User: The target is preprotein translocase subunit TatB from a Nitrososphaerota archaeon, possibly just one domain of it: MSKEIEISNEEITELETNSSSIDMEGEVCPYPQIIAREELKKIEPGGIVIIKTDHVMATKAVPQSVIEEISKYGIWKSGAGQYKIVLWKKSK

The starting design is a 73-residue minibinder: SFYYEDREFLINFYYKARDFFIENPDKLSPREKKSARAYIYVLLRAIEDDDLEMGFFLADQFINEFKYIIEEQ

Here is the predicted structure of the unmutated complex.
């Protein structure tokens, strides 16, 4: 909760330029959590994982599932039922 | 660590989770039913693949998602 930040439209555009996002629209839990966990293992410390979802509960469940592996997370909301979860992997 | 005890815990958890779904069909939304089926499948796969780390990850996530209903029992 203290690690959550709001992501603006400008910020998400910039983040997606530098990191590919993973499309999990239409997927139910626990699939977004599994993907987040596996992608965080693959990237370098300090890197970013971005997950697209249309399931509002995933915006809470995904960060919670990997909270020990991330330094912070951000949520971008389209206003039309689409969400992007940005996870920053801990540096060390 | 006690690998045999950890694997036995996950097997018992799998059966309890399956029973929870069977005993509580009216307490789950269509999306929750879909999620419950997914959990049952991936938890069994983790046990069969001897991936106990994934198994405990899934068990924890299952509890977090459904603990509100589980605790009412």
């Amino acid at each position: 909760m203290s690690k959550e930040i709001e992501i603006s439209n400008e910020e998400i555009t910039e983040l997606e330029t530098n990191s590919s996002s993973i499309d999990m629209e239409g997927e139910v839990c626990p699939y977004p959590q599994i993907i987040a966990r596996e992608e965080l293992k693959k990237i370098e410390p300090g890197g970013i994982v971005i997950i697209k979802t249309d399931h509002v509960m995933a915006t809470k469940a995904v960060p919670q599932s990997v909270i020990e592996e991330i330094s912070k997370y951000g949520i971008w909301k389209s206003g039309a039922g689409q969400y992007k979860i940005v996870l920053w992997k801990k540096s060390k | 660590s006690f690998y045999y005890e950890d694997r036995e815990f996950l097997i018992n958890f799998y059966y309890k989770a399956r029973d929870f779904f069977i005993e509580n069909p009216d307490k789950l939304s269509p999306r929750e039913k879909k999620s419950a089926r997914a959990y049952i499948y991936v938890l069994l796969r983790a046990i069969e693949d001897d991936d106990l780390e994934m198994g405990f990850f899934l068990a924890d996530q299952f509890i977090n998602e459904f603990k509100y209903i589980i605790e009412e029992q």

Where does it sit on the target?

Expert: Its second and third helices cover a loop carrying the target's Val28, Cys29 and Pro30, and a helix carrying Tyr31, Gln33, Ile34 and Arg37. They also reach the target's His55, Gln64 and Ser65. Every structure and outcome here is a computed prediction, not a lab result.

User: Is binding worse after changing the binder's serine 35 to phenylalanine and methionine 54 to tyrosine?

Expert: Yes, it is predicted to be far worse, so the starting design remains the current lead. Ser35, in helix 2, rests against target Val28 and hydrogen-bonds to the Cys29 backbone, while Met54, in helix 3, meets target Ile34. The variant has no reliable placement. Losing that bond or crowding either site could be responsible.

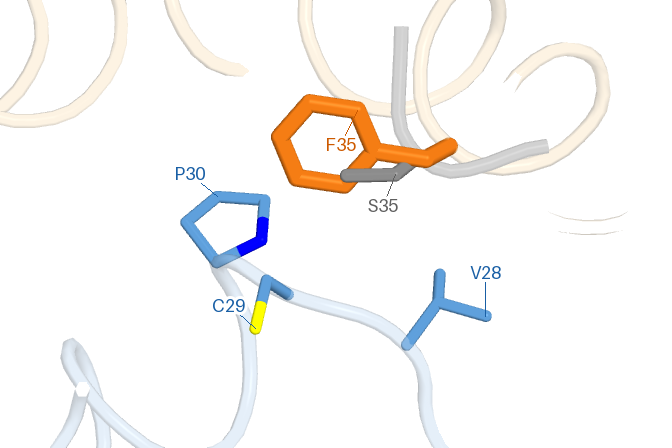
Serine 35 to phenylalanine is overlaid on the earlier pose, with the old side chain gray, the new one orange and target Val28, Cys29 and Pro30 blue. Each close-up shows one of several predicted models, with close polar atoms joined by dashes; the discussion ignores those that don't recur across predictions.

User: If we change arginine 31 to serine and glutamine 61 to threonine, do we lose affinity?

Expert: Yes, predicted affinity falls, and the edits are dropped. Arg31 in helix 2 lies against target His55, which serine only grazes. Gln61 in helix 3 hydrogen-bonds to target Gln33 and Gln64 and touches Ser65, whereas threonine simply leans on Gln33. A new contact between binder Glu65 and target Cys29 apparently fails to compensate.

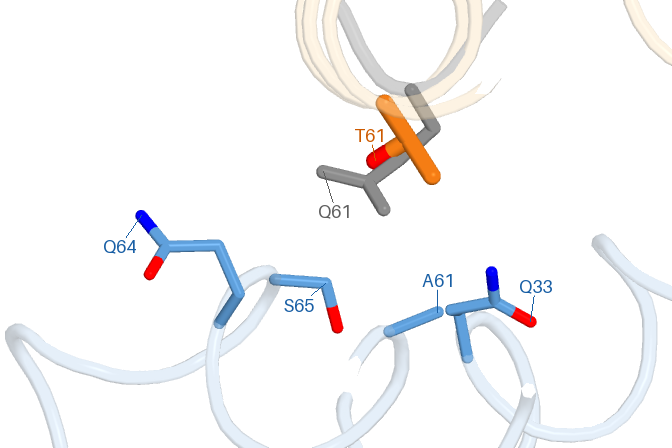
Glutamine 61 to threonine is shown beside target Gln33, Gln64 and Ser65.

User: Tell me plainly whether leucine 58 to glutamine with aspartate 60 to asparagine helps or harms.

Expert: It harms predicted binding severely. In helix 3, Leu58 nestles against target Pro30 and Ile34, while Asp60 only brushes target Gln64. The variant cannot be placed confidently. A polar amide on that hydrophobic patch is a plausible cause, though this step doesn't isolate it.

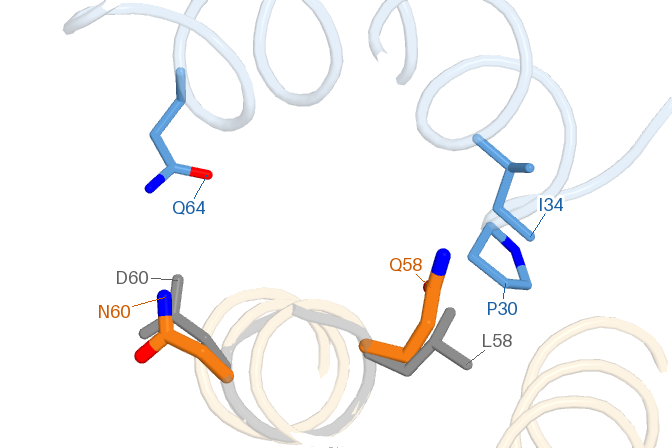
Leucine 58 to glutamine and aspartate 60 to asparagine are overlaid on the earlier pose near target Pro30, Ile34 and Gln64.

User: What happens with tyrosine 39 to threonine and leucine 58 to glutamine?

Expert: Modelled binding deteriorates sharply. Tyr39 in helix 2 covers target Cys29 and Pro30, so both edits remove nonpolar surface from around that proline. This may be why no dependable pose emerges.

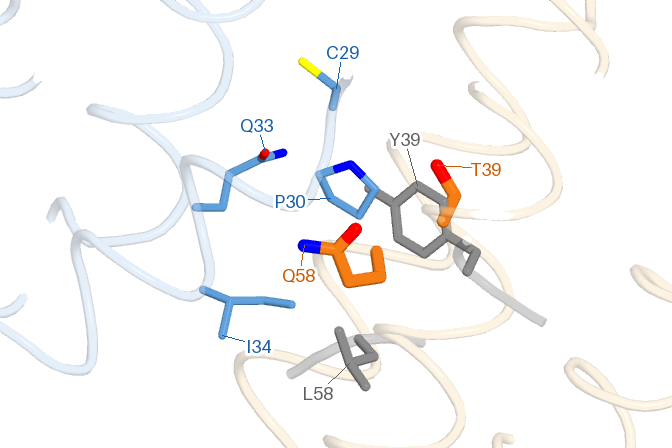
Tyrosine 39 to threonine and leucine 58 to glutamine appear with target Cys29, Pro30 and Ile34.

User: Is the binder worse after serine 35 to tyrosine and alanine 38 to tyrosine?

Expert: Yes, it is expected to bind far worse. These small helix 2 residues sit close to the target, Ser35 at Val28 and Cys29, and Ala38 against Tyr31. The variant's position is uncertain, perhaps because there is too little room for the rings.

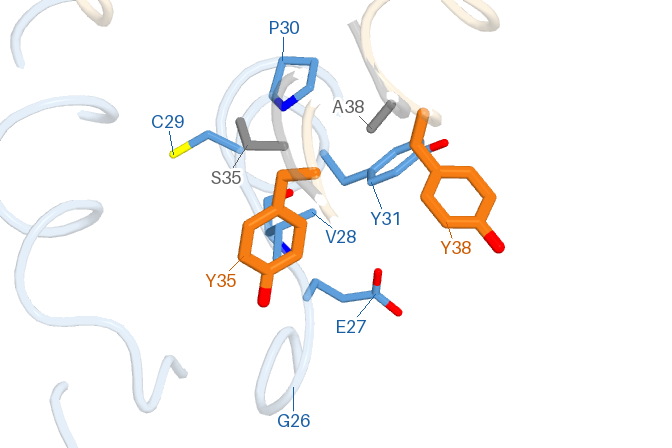
Serine 35 to tyrosine and alanine 38 to tyrosine are overlaid on the earlier pose near target Val28, Cys29 and Tyr31.

User: Do we lose affinity with valine 42 to leucine and glutamate 53 to aspartate?

Expert: No, we gain predicted affinity, and this becomes the current lead. In helix 2, Val42 touches target Tyr31 and Ile34, while the longer leucine meets Pro30 and Tyr31. In helix 3, Glu53 forms a salt bridge with target Arg37, which the shorter aspartate hardly reaches. Better hydrophobic fit may outweigh the lost bridge, but neither edit is tested alone.

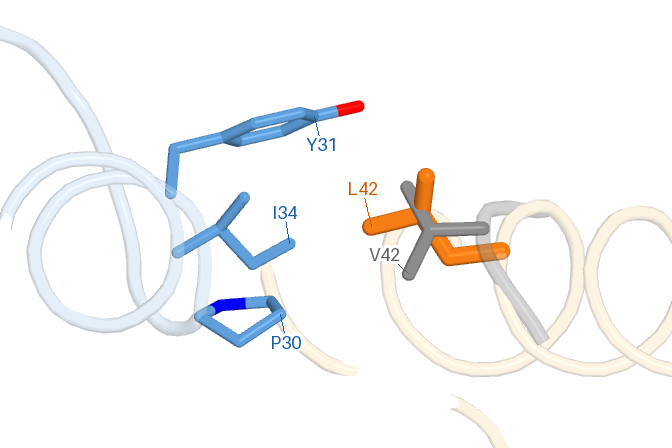
Valine 42 to leucine is shown with target Pro30, Tyr31 and Ile34.

User: Does serine 35 to methionine with phenylalanine 57 to tyrosine help or harm?

Expert: It greatly harms computed binding, so the current lead stands. Phe57 in helix 3 lies among target Gln33, Ile34, Arg37 and Ser65, where an added hydroxyl may not fit. Methionine also lacks the hydroxyl that Ser35 can offer the target loop. With no trustworthy pose, either explanation remains open.

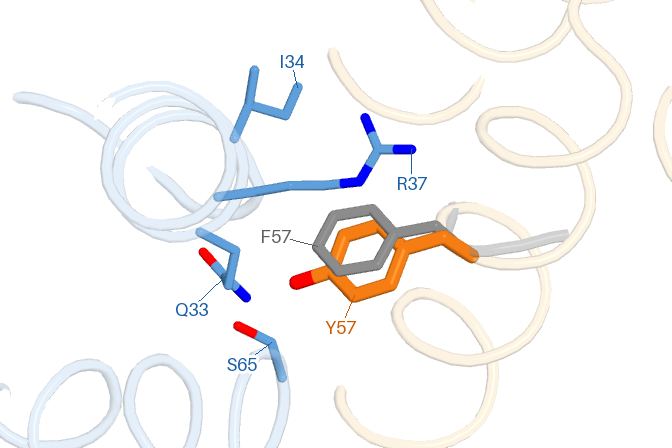
Phenylalanine 57 to tyrosine is overlaid on the earlier pose among target Gln33, Ile34, Arg37 and Ser65.

User: What happens when the binder carries arginine 31 to lysine and aspartate 53 to arginine?

Expert: Binding is predicted to deteriorate. Lys31 settles on target Val28 in place of His55, and binder Phe57 loses its contact with target Ile34. Arg53, like the aspartate, scarcely touches target Arg37, but it brings a like charge nearby, which may be unfavorable.

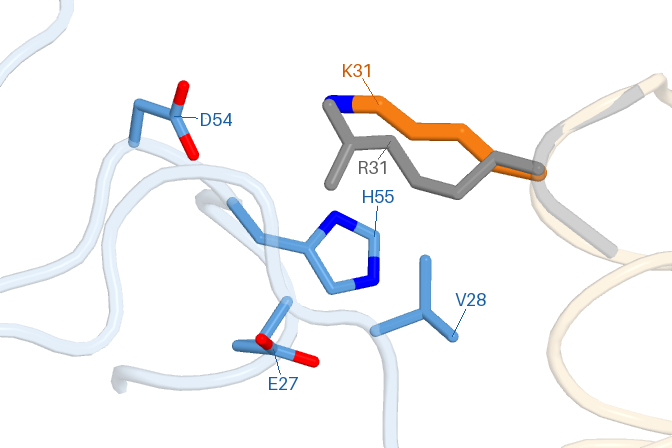
Arginine 31 to lysine appears near target Val28 and His55.

User: Is binding worse after glutamate 8 to arginine and glutamine 61 to asparagine?

Expert: No, it is predicted to be better, and both edits join the current lead. Position 8, in helix 1, has no steady target contact before or after. Asn61 gives up the glutamine's hydrogen bonds and only skims target Gln33, Ala61 and Ser65. Binder Asn64 also loses its hydrogen bond to target Gln64. The contacts don't explain this gain.

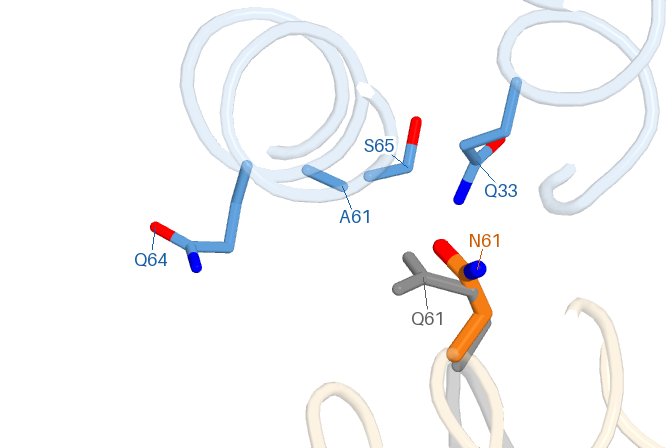
Glutamine 61 to asparagine is shown with target Gln33, Ala61, Gln64 and Ser65.

User: If we change tyrosine 39 to arginine and leucine 58 to arginine, do we lose affinity?

Expert: Yes, expected affinity falls steeply. Both original residues press on target Pro30 in the current lead, and the variant finds no convincing pose. Long, charged side chains probably suit that nonpolar ring poorly.

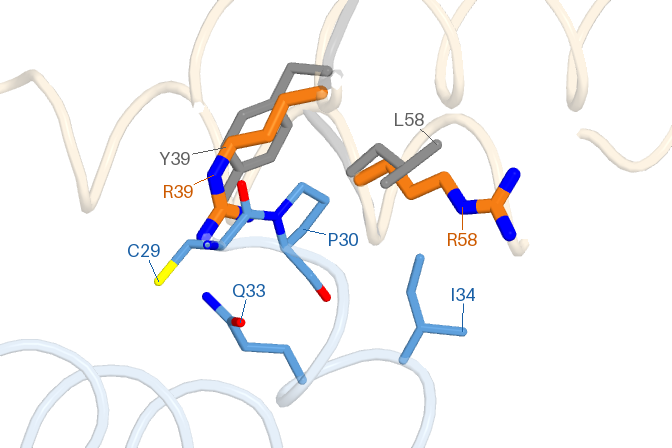
Tyrosine 39 to arginine and leucine 58 to arginine are overlaid on the earlier pose around target Pro30 and Ile34.

User: Does proline 25 to tyrosine with aspartate 50 to lysine help or harm?

Expert: Neither, really: predicted binding is about the same, and the edits aren't kept. Both positions lie in binder loops with no lasting target contact in either version, which may explain their tolerance.

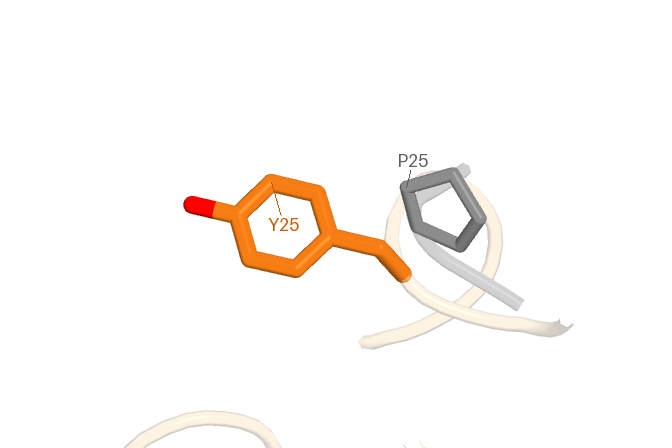
Proline 25 to tyrosine is shown with no target residue close enough to draw.

User: What follows from phenylalanine 57 to lysine and glutamate 65 to isoleucine?

Expert: Computed binding deteriorates badly. This step removes the ring that spans target Gln33, Ile34, Arg37 and Ser65, along with a helix 3 glutamate that just brushes target Cys29. No reliable placement remains. Losing the ring seems the likelier cause, though the two effects aren't separated.

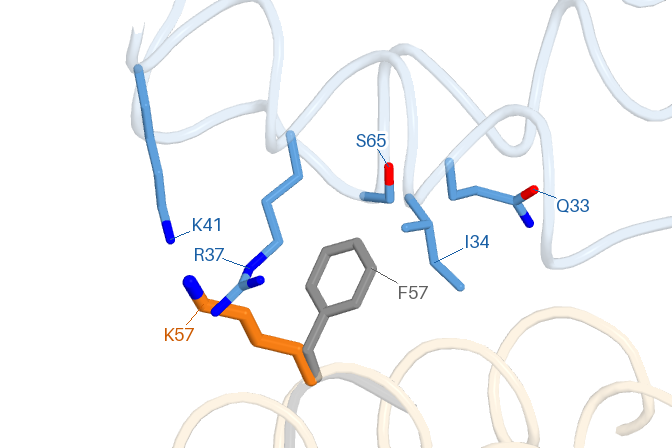
Phenylalanine 57 to lysine is overlaid on the earlier pose near target Ile34, Arg37 and Lys41.

User: Is the binder worse than the current lead after asparagine 61 to threonine and glutamate 65 to glutamine?

Expert: Yes, it is modelled to bind worse. Thr61 rests on target Gln33 and Gln65 on target Cys29, where their predecessors make only glancing contact. That closer packing doesn't account for the decline.

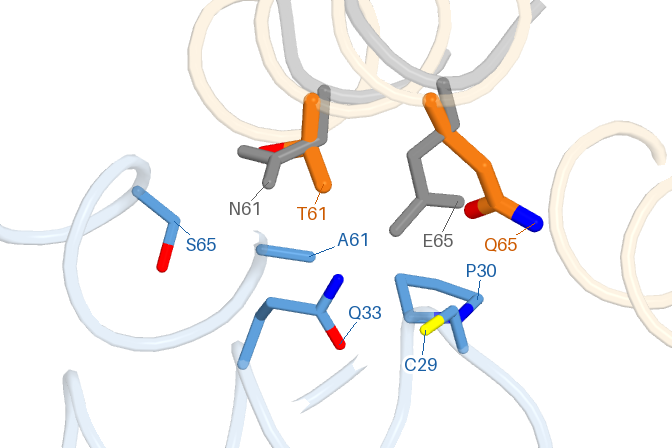
Asparagine 61 to threonine and glutamate 65 to glutamine appear with target Cys29 and Gln33.

User: Do aspartate 53 to isoleucine and glutamate 65 to aspartate cost affinity?

Expert: Yes, predicted affinity drops. Asp65 trades a faint touch on target Cys29 for a hydrogen bond to Gln33, while position 53 stays at the fringe of target Arg37. Both steps that remove the acid at 53 fare worse, hinting that negative charge is useful there, although each includes another edit.

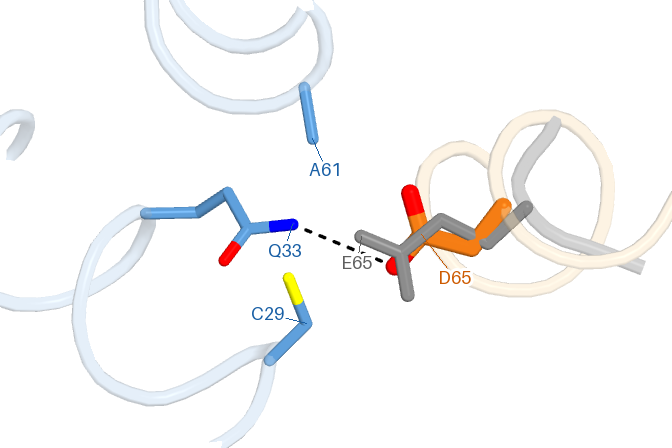
Glutamate 65 to aspartate is shown near target Cys29, Gln33 and Ala61.

User: Tell me whether glutamate 65 to glutamine with glutamate 72 to glutamine helps or harms.

Expert: Neither, as modelled binding stays about level, and the current lead is unchanged. Position 65 grazes target Cys29 either way, and position 72, near the end of helix 3, makes no steady contact. Since Gln65 is tolerated here, threonine 61 is the likelier cause of their earlier joint decline.

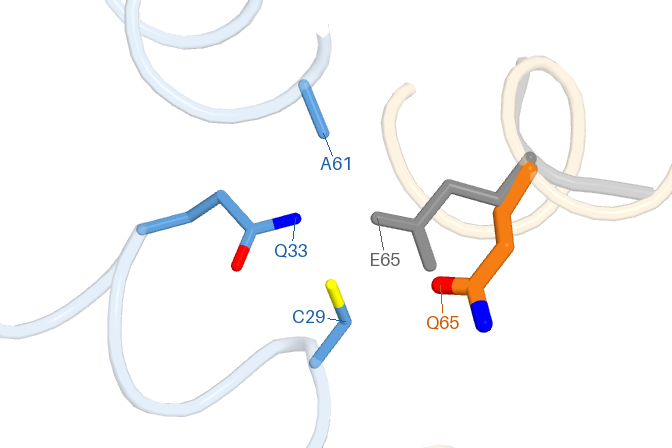
Glutamate 65 to glutamine appears beside target Cys29, Gln33 and Ala61.

User: What happens with phenylalanine 57 to threonine and asparagine 61 to tyrosine?

Expert: Binding is expected to deteriorate greatly. Threonine probably cannot fill the space Phe57 occupies by target Ile34 and Arg37, and tyrosine may crowd target Gln33, Ala61 and Ser65, which Asn61 only skims. The pose is too uncertain to confirm either idea.

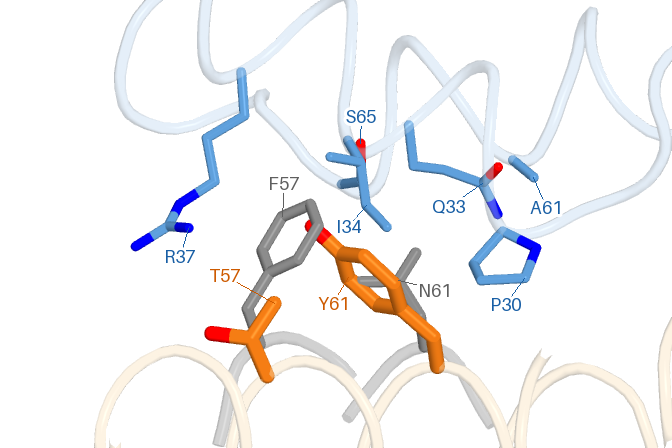
Phenylalanine 57 to threonine and asparagine 61 to tyrosine are shown with target Gln33, Ile34, Arg37 and Ser65.

User: Which design comes out best overall?

Expert: The one combining glutamate 8 to arginine, valine 42 to leucine, glutamate 53 to aspartate and glutamine 61 to asparagine. It is predicted to bind better than the start, with a confidently modelled interface: SFYYEDRRFLINFYYKARDFFIENPDKLSPREKKSARAYIYLLLRAIEDDDLDMGFFLADNFINEFKYIIEEQ

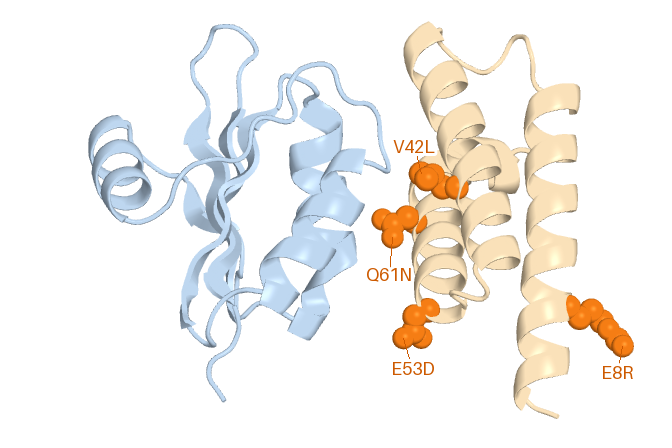
The final complex shows the target in pale blue and the binder in pale orange, with side chains that differ from the start as orange spheres.

User: What does this target want from a binder?

Expert: The predictions favor hydrophobic cover over the target's Pro30, Tyr31 and Ile34, supplied by binder Tyr39, Leu42, Met54, Phe57 and Leu58. They favor small side chains at binder Ser35 and Ala38, with the serine bonding to the target's Cys29 backbone. Nearby, binder Arg31 and Lys34 rest on target His55 and Val28, respectively. An acid at binder position 53 and asparagine at 61 accompany the best result, though paired edits leave individual credit uncertain.

They argue against bulk at binder positions 35 and 38, polar or charged replacements at 39 and 58, replacing Phe57, and threonine at 61. Extra hydrogen bonds around the edge of the hydrophobic patch do not reliably improve predicted binding.